# Substitutions in a minibinder against an N-acetyltransferase domain-containing protein

A histidine on a helix, beside a strand whose backbone edge is open for pairing, marks the site studied on this N-acetyltransferase domain-containing protein. A 74-residue minibinder was modelled against it. Every structure and outcome described here came from computation, and none from experiment.

Target sequence: MSFIELRVARRDELDTLENLMQFYTYDFSEWLPLKLGGHGFFPIQLKDDYWRQPATRPFLIHVDGELAGFVTVDDHLLIEGADYNIGYFFVSRRWRGQGVAQFVASALLSHLPGRWQIFHVDANLPAQRFWARLIPELSGGDFTRQTGTVDGYPCTFYCLRSLSPAA

Starting binder sequence: SKLRYVFSIREPAGDDPGSTVWRYNFYFIAIDSGAYYVHTEVQDEATGEILSLTRKRLTEEEFMRYYREYLARQ

Co-folded model of the target and the binder:
Amino acid sequence: MSFIELRVARRDELDTLENLMQFYTYDFSEWLPLKLGGHGFFPIQLKDDYWRQPATRPFLIHVDGELAGFVTVDDHLLIEGADYNIGYFFVSRRWRGQGVAQFVASALLSHLPGRWQIFHVDANLPAQRFWARLIPELSGGDFTRQTGTVDGYPCTFYCLRSLSPAA
Amino acid sequence: SKLRYVFSIREPAGDDPGSTVWRYNFYFIAIDSGAYYVHTEVQDEATGEILSLTRKRLTEEEFMRYYREYLARQ
Repeated sequence: MSFIELRVARRDELDTLENLMQFYTYDFSEWLPLKLGGHGFFPIQLKDDYWRQPATRPFLIHVDGELAGFVTVDDHLLIEGADYNIGYFFVSRRWRGQGVAQFVASALLSHLPGRWQIFHVDANLPAQRFWARLIPELSGGDFTRQTGTVDGYPCTFYCLRSLSPAA
Repeated sequence: SKLRYVFSIREPAGDDPGSTVWRYNFYFIAIDSGAYYVHTEVQDEATGEILSLTRKRLTEEEFMRYYREYLARQ
């Protein structure tokens, strides 16, 4: 693995993002009782209004030129003090465990200034371990952590400002 | 995994003379392995939009070529 690219998705790539959402949602169904629709797909639609401002965007992830996943930045702010939220974050199983997600998170937070909201459902233990390790590193220990619920599911919320790329 | 910053090069990324899209290339050496990397940010400066962020491993020959280019711009 010699090249990781995080690129803003074009508006005409919304179908690609929705296809990737199926895999994201299937993985997420390990922790939540998500229901398949009658045609064998999860009933999901992404917002097509990500491009309304520079700070909100869906991104495609490529590794060595191969489509490897996606991440969204949005303004779905559930806690005070945050400017941006990491929404969906998916890396294909082919590329998991190779530092792709770590690079993507670091790049987003370091190059888009502001305070970031990141949260996860607590039942999602892989996400819990990932963020618990990475957020102190990205923030130099200067972050907040609080618990809450989203749709009745226990969640952990982080708010942080990333260190500069040179730190 | 830990990278030492060495130098950077800024260049136009758009084809049009009036384009506000710029490429920022940040060049690093990995402390543990000595491997060479470039991190590249493509940004539209008129809107503040980040269009892409990349990390690419470089050969020593590629890194030294970019370093000589950087020195020539000083």

In the starting model, the binder's fourth strand ran along the target's N-terminal strand. Binder residues L51, L53, R55 and R57 made backbone hydrogen bonds with target residues V8, L6, I4 and S2, respectively. Each new design was made from, and compared with, the best one so far, called the working design.

## R55M

Binder R55 lay against target I4 and the helix residue F103. With methionine in its place, the design was predicted to bind more weakly. No reliable binding mode emerged, so there were no contacts to explain the loss.

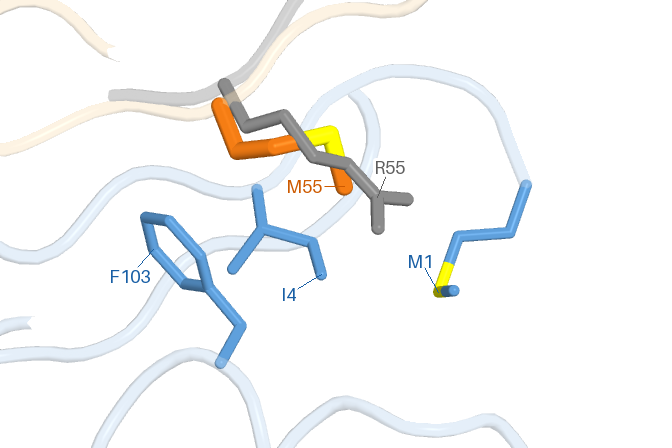
R55M near target M1, I4 and F103, with the old side chain in gray, the new one in orange and target residues in blue. Throughout, dashed lines are the polar contacts of just the one model drawn; the text follows the consensus of the predictions, so the two can differ.

## L53I

Binder L53 rested between the target's strand and helix, touching L6, A107 and H111. Isoleucine left the score about level and was not kept. It retained the backbone bond and both helix contacts but no longer nestled against L6, suggesting some tolerance for a similarly sized aliphatic side chain.

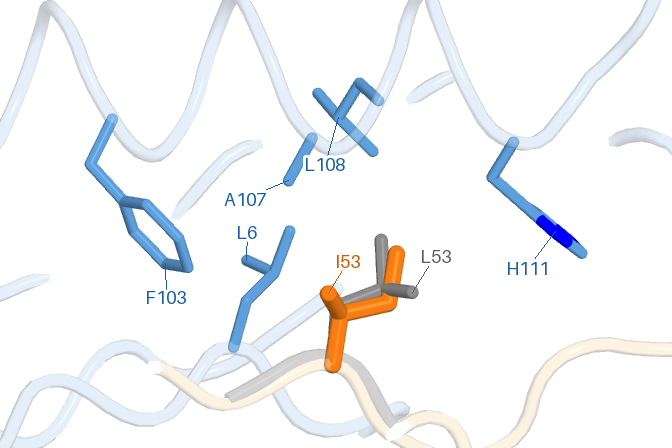
L53I among target L6, F103, A107, L108 and H111.

## R55V

Valine replaced the binder arginine that touched target I4 and F103. The design was far inferior by the score and could not be placed on the target with confidence. Valine generally favors strands, so strand preference alone seemed insufficient here.

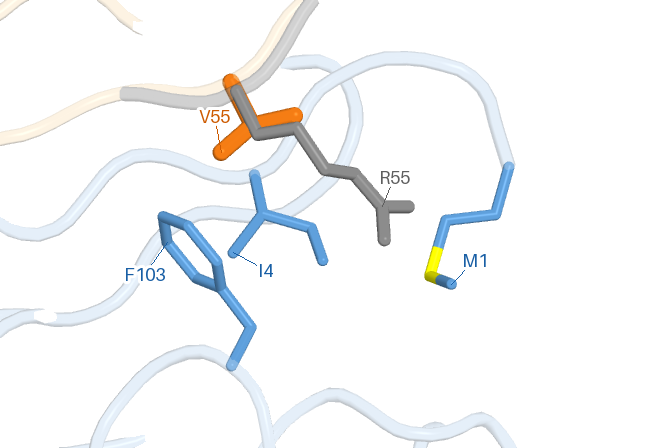
R55V overlaid on the working design's pose, with target M1, I4 and F103.

## K56M

Binder K56, on the fourth strand, leaned on target F3. Predicted binding was essentially unchanged with methionine, and lysine stayed. M56 still met F3, while binder I50 gained contact with target L112. Either long side chain could probably offer the ring a nonpolar surface.

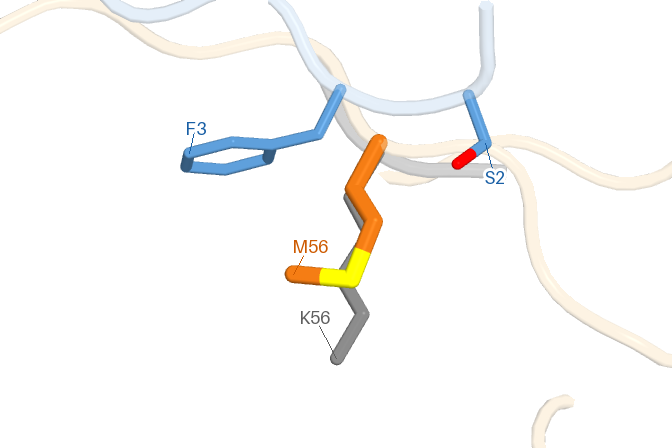
K56M beside target S2 and F3.

## E49A/L53H

Binder E49 formed a salt bridge with target R57, and binder L53 touched target L6, A107 and H111. The double substitution was predicted to bind much more weakly, and its position on the target was uncertain. Removing the charge pair or putting a polar ring into a largely nonpolar patch could each have contributed.

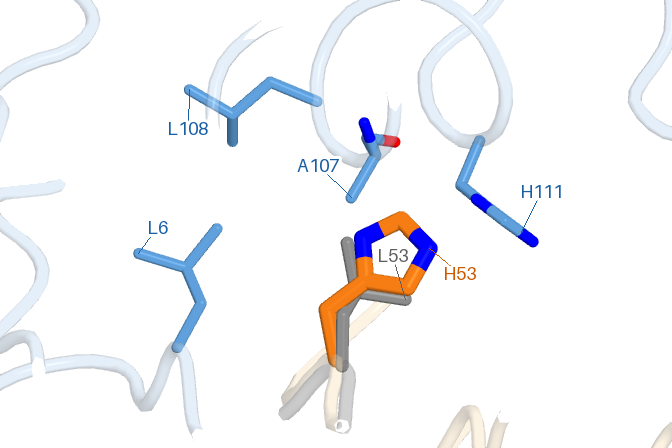
L53H overlaid on the working design's pose, with target L6, A107, L108 and H111.

## R55K

Lysine took the place of binder R55 beside target I4 and F103. This design scored far below the working design and yielded no dependable model of the complex. A positive charge was apparently not enough to stand in for arginine.

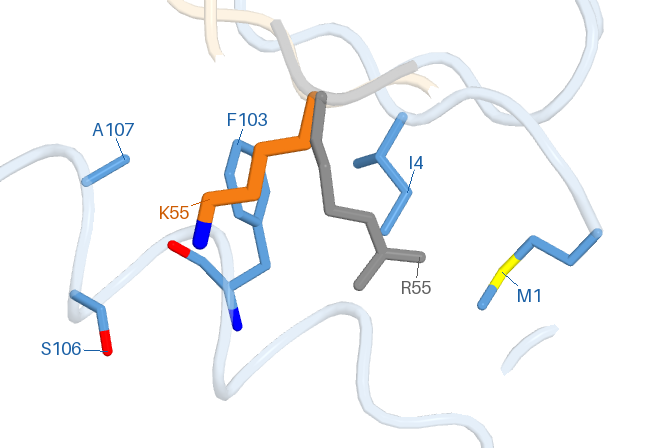
R55K overlaid on the working design's pose, with target M1, I4, F103, S106 and A107.

## S52I

Binder S52, on the fourth strand, touched target R7. With isoleucine, the binder was predicted to bind much more tightly, and this became the working design. I52 touched the same arginine. The larger, β-branched side chain may have covered more of the arginine's aliphatic stem while steadying the paired strand.

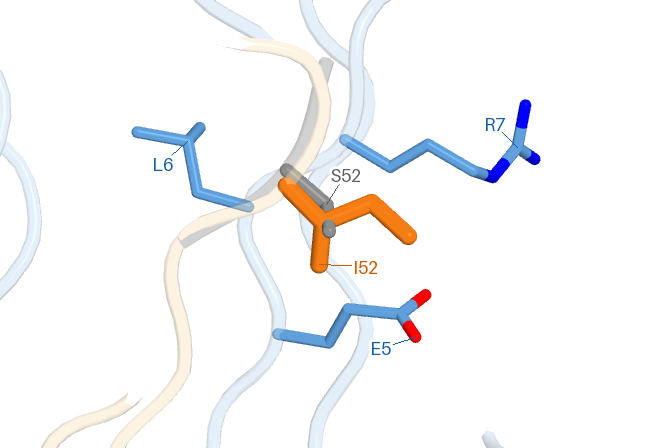
S52I across from target E5, L6 and R7.

## R55E

In the working design, now carrying I52, glutamate replaced binder R55 next to target I4 and F103. The score was about the same, and arginine was retained. E55 kept the backbone bond to I4 and the contact with F103, but lost its packing against I4. Positive charge thus seemed unnecessary in this background. The contacts did not explain why glutamate fared better than the earlier replacements, although I52 may have made the interface more forgiving.

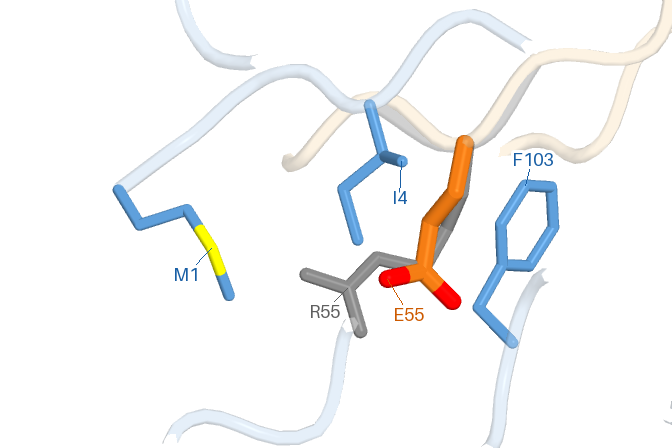
R55E near target M1, I4 and F103.

## T54V

Binder T54 sat on the paired strand against target F3 and E5. Valine made the design far inferior by the score, with no trustworthy bound arrangement. Valine resembles threonine in shape but has a methyl in place of the hydroxyl, suggesting that the polar group mattered.

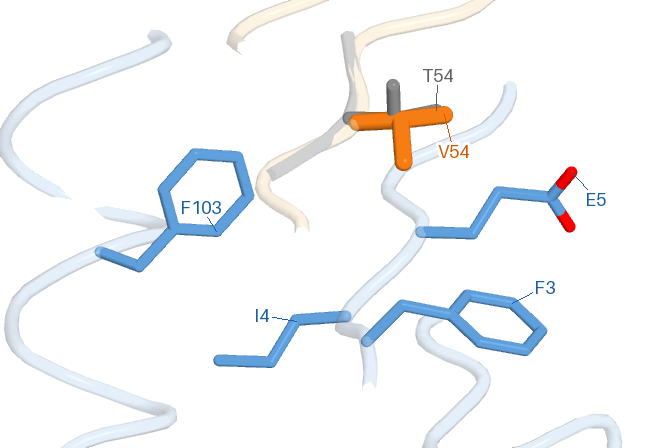
T54V with target F3, I4, E5 and F103.

## F26V/T54W

Binder F26, on the second strand, grazed target H111 and A166, while binder T54 touched target F3 and E5. Predicted binding was much weaker after both were replaced, and the binder's placement was unresolved. Tryptophan may have been too bulky or missed the hydroxyl, but its effect could not be separated from that of F26V.

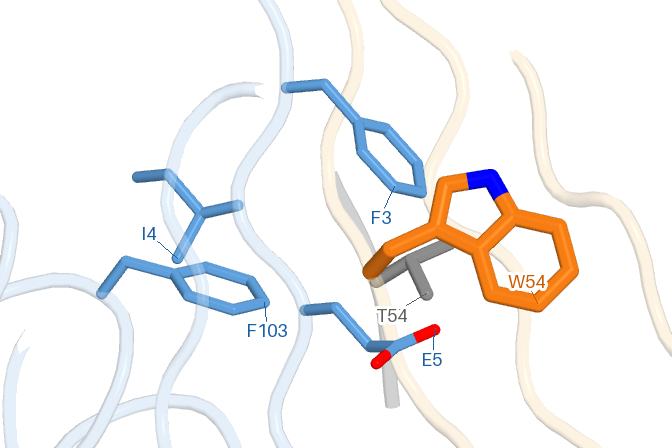
T54W overlaid on the working design's pose, with target F3, I4, E5 and F103.

## I52R/L53I

Binder I52 contacted target R7, and its neighbor L53 contacted target L6, A107 and H111. The combination was inferior by the score, even though R52 still touched R7 and added a salt bridge to target E5, and I53 kept leucine's contacts. Because L53I alone had been neutral in the starting design, losing isoleucine at position 52 was the likelier cause. An exposed salt bridge may repay little of the cost of shedding water.

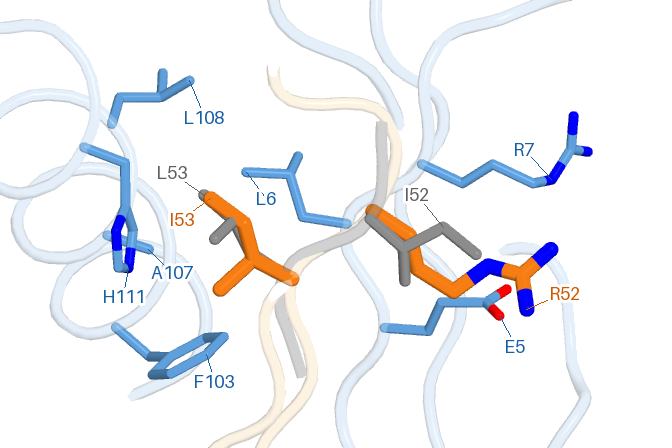
I52R/L53I with target E5, L6, R7, F103, A107, L108 and H111.

## F26R/F28L

On the binder's second strand, F26 made only glancing contact with target H111 and A166, as did F28 with target P165. The new design was predicted to bind more tightly, and both substitutions joined I52 in the working design. R26 lay along P165 and A166 and hydrogen-bonded to the A166 backbone. L28 made no persistent contact, while binder Y5 now touched target A167 and hydrogen-bonded to its backbone. A better hold on the target's C-terminal tail plausibly explained the gain, though neither substitution was tested alone.

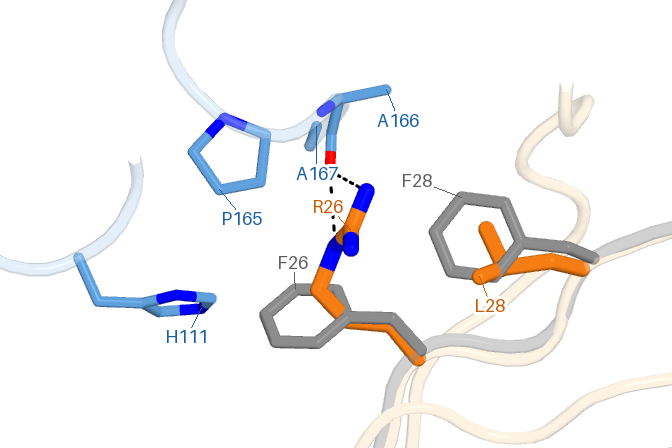
F26R/F28L near target H111, P165, A166 and A167.

## L51D

Binder L51 paired through its backbone with target V8. Aspartate gave a design predicted to bind much more weakly. D51 kept that bond and pressed against V8, but contacts shifted elsewhere. Binder H39 and I50 reached target F103 and H111, respectively, while binder R26 lost its packing against target A166 and binder E41 its contact with H111. A charged residue poorly suited to strands may have unsettled the interface.

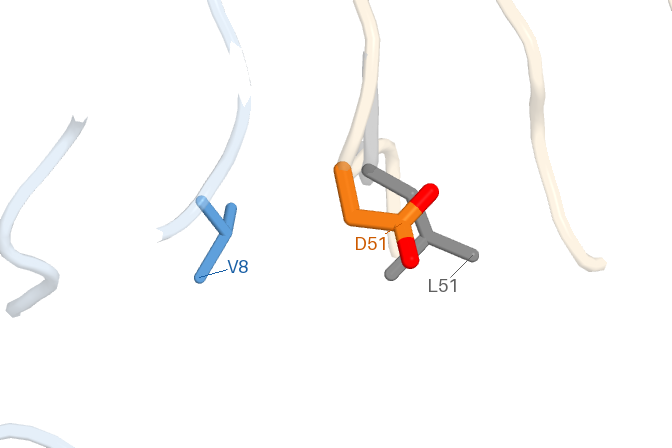
L51D beside target V8.

## T54S

Serine replaced binder T54 next to target F3 and E5. The design was superior by the score, and the substitution was carried forward. S54 touched the same residues, so the contacts did not explain the gain. Together with the valine and tryptophan designs, it suggested a preference for a small side chain bearing a hydroxyl.

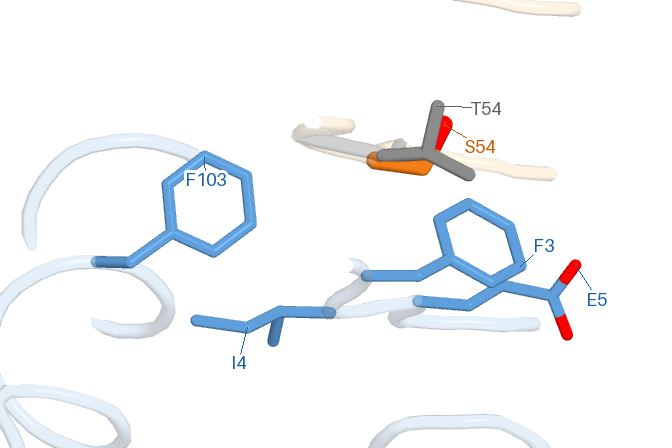
T54S with target F3, I4, E5 and F103.

## E49D/K56I

Binder E49 held the salt bridge to target R57, and binder K56 rested on target F3. Together, the substitutions were predicted to weaken binding greatly. D49 only brushed target P54 and R57. I56 still touched F3, but binder S54 no longer did. Aspartate was probably too short for the salt bridge, and isoleucine may have disturbed the fit around F3, but neither effect was isolated.

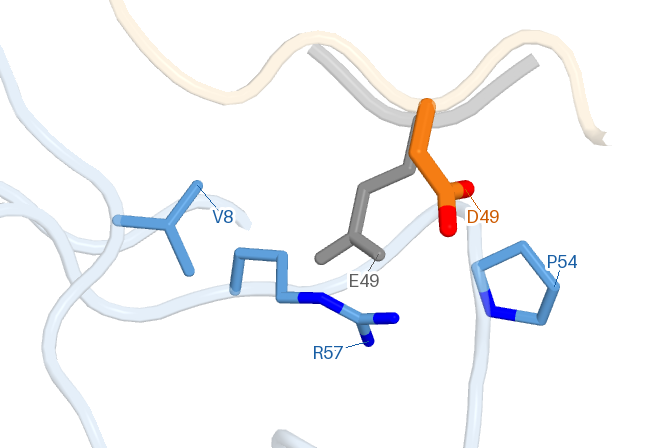
E49D near target V8, P54 and R57.

## L53A

In the working design, binder L53 touched target L6, A107, L108 and H111. Shortening it to alanine gave an inferior score, and leucine stayed. A53 kept only the backbone bond to L6. Binder E49 and I50 gained contacts with H111, while binder Y5, R26 and E41 lost their packing against target A167, P165 and H111, respectively. Alanine probably left the space between strand and helix underfilled.

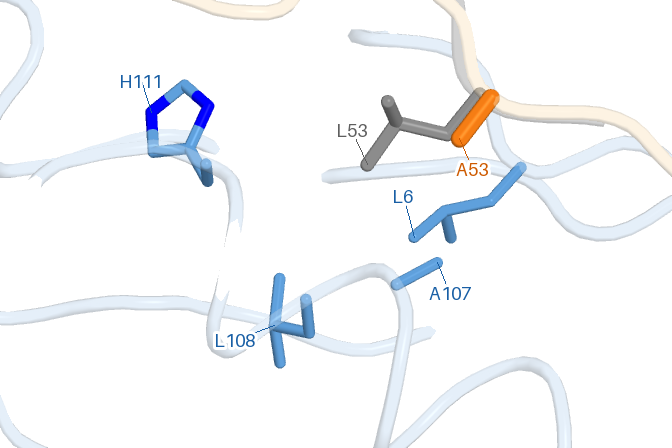
L53A among target L6, A107, L108 and H111.

## F26R/F28L/S52I/T54S

The best design overall carried these four substitutions. It was predicted to bind much more tightly than the starting design, and its interface was modelled with confidence.

Final binder sequence: SKLRYVFSIREPAGDDPGSTVWRYNRYLIAIDSGAYYVHTEVQDEATGEILILSRKRLTEEEFMRYYREYLARQ

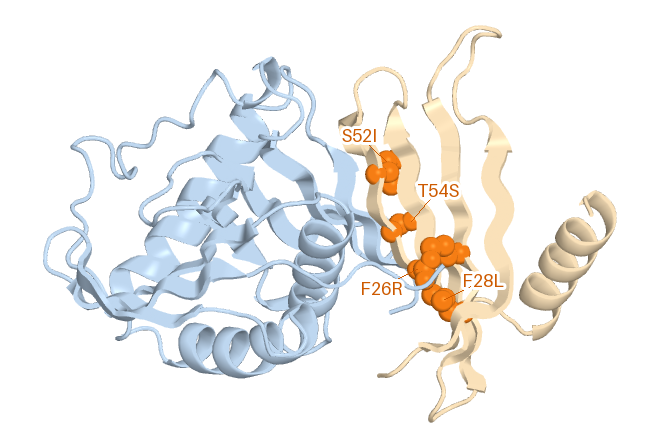
The whole final complex, with the target in pale blue, the binder in pale orange and the side chains of F26R/F28L/S52I/T54S as orange spheres.

## What the predictions favored

The predictions favored a binder strand paired with the target's N-terminal strand through the backbone of binder positions 51, 53, 55 and 57. On the side facing the target's helix, position 53 was best filled by leucine or a similar aliphatic residue reaching A107 and H111. On the other side, the preferred residues were isoleucine at 52, against target E5 and R7, and serine at 54, against target F3 and E5. Lysine and methionine served equally at 56.

Around this core, the favored design kept glutamate at 49 for the salt bridge to target R57, and glutamate at 41 against target H111. Binder R26, introduced together with L28, joined binder Y5 in holding the target's tail.

The predictions argued against aspartate at 51, alanine at 53 and valine at 54. At 55, methionine, valine and lysine were all inferior to arginine in the starting design, whereas glutamate was tolerated with I52 present. Shortening E49, or placing arginine at 52, histidine at 53 or tryptophan at 54, also appeared unfavorable, though each was tested only alongside a second substitution.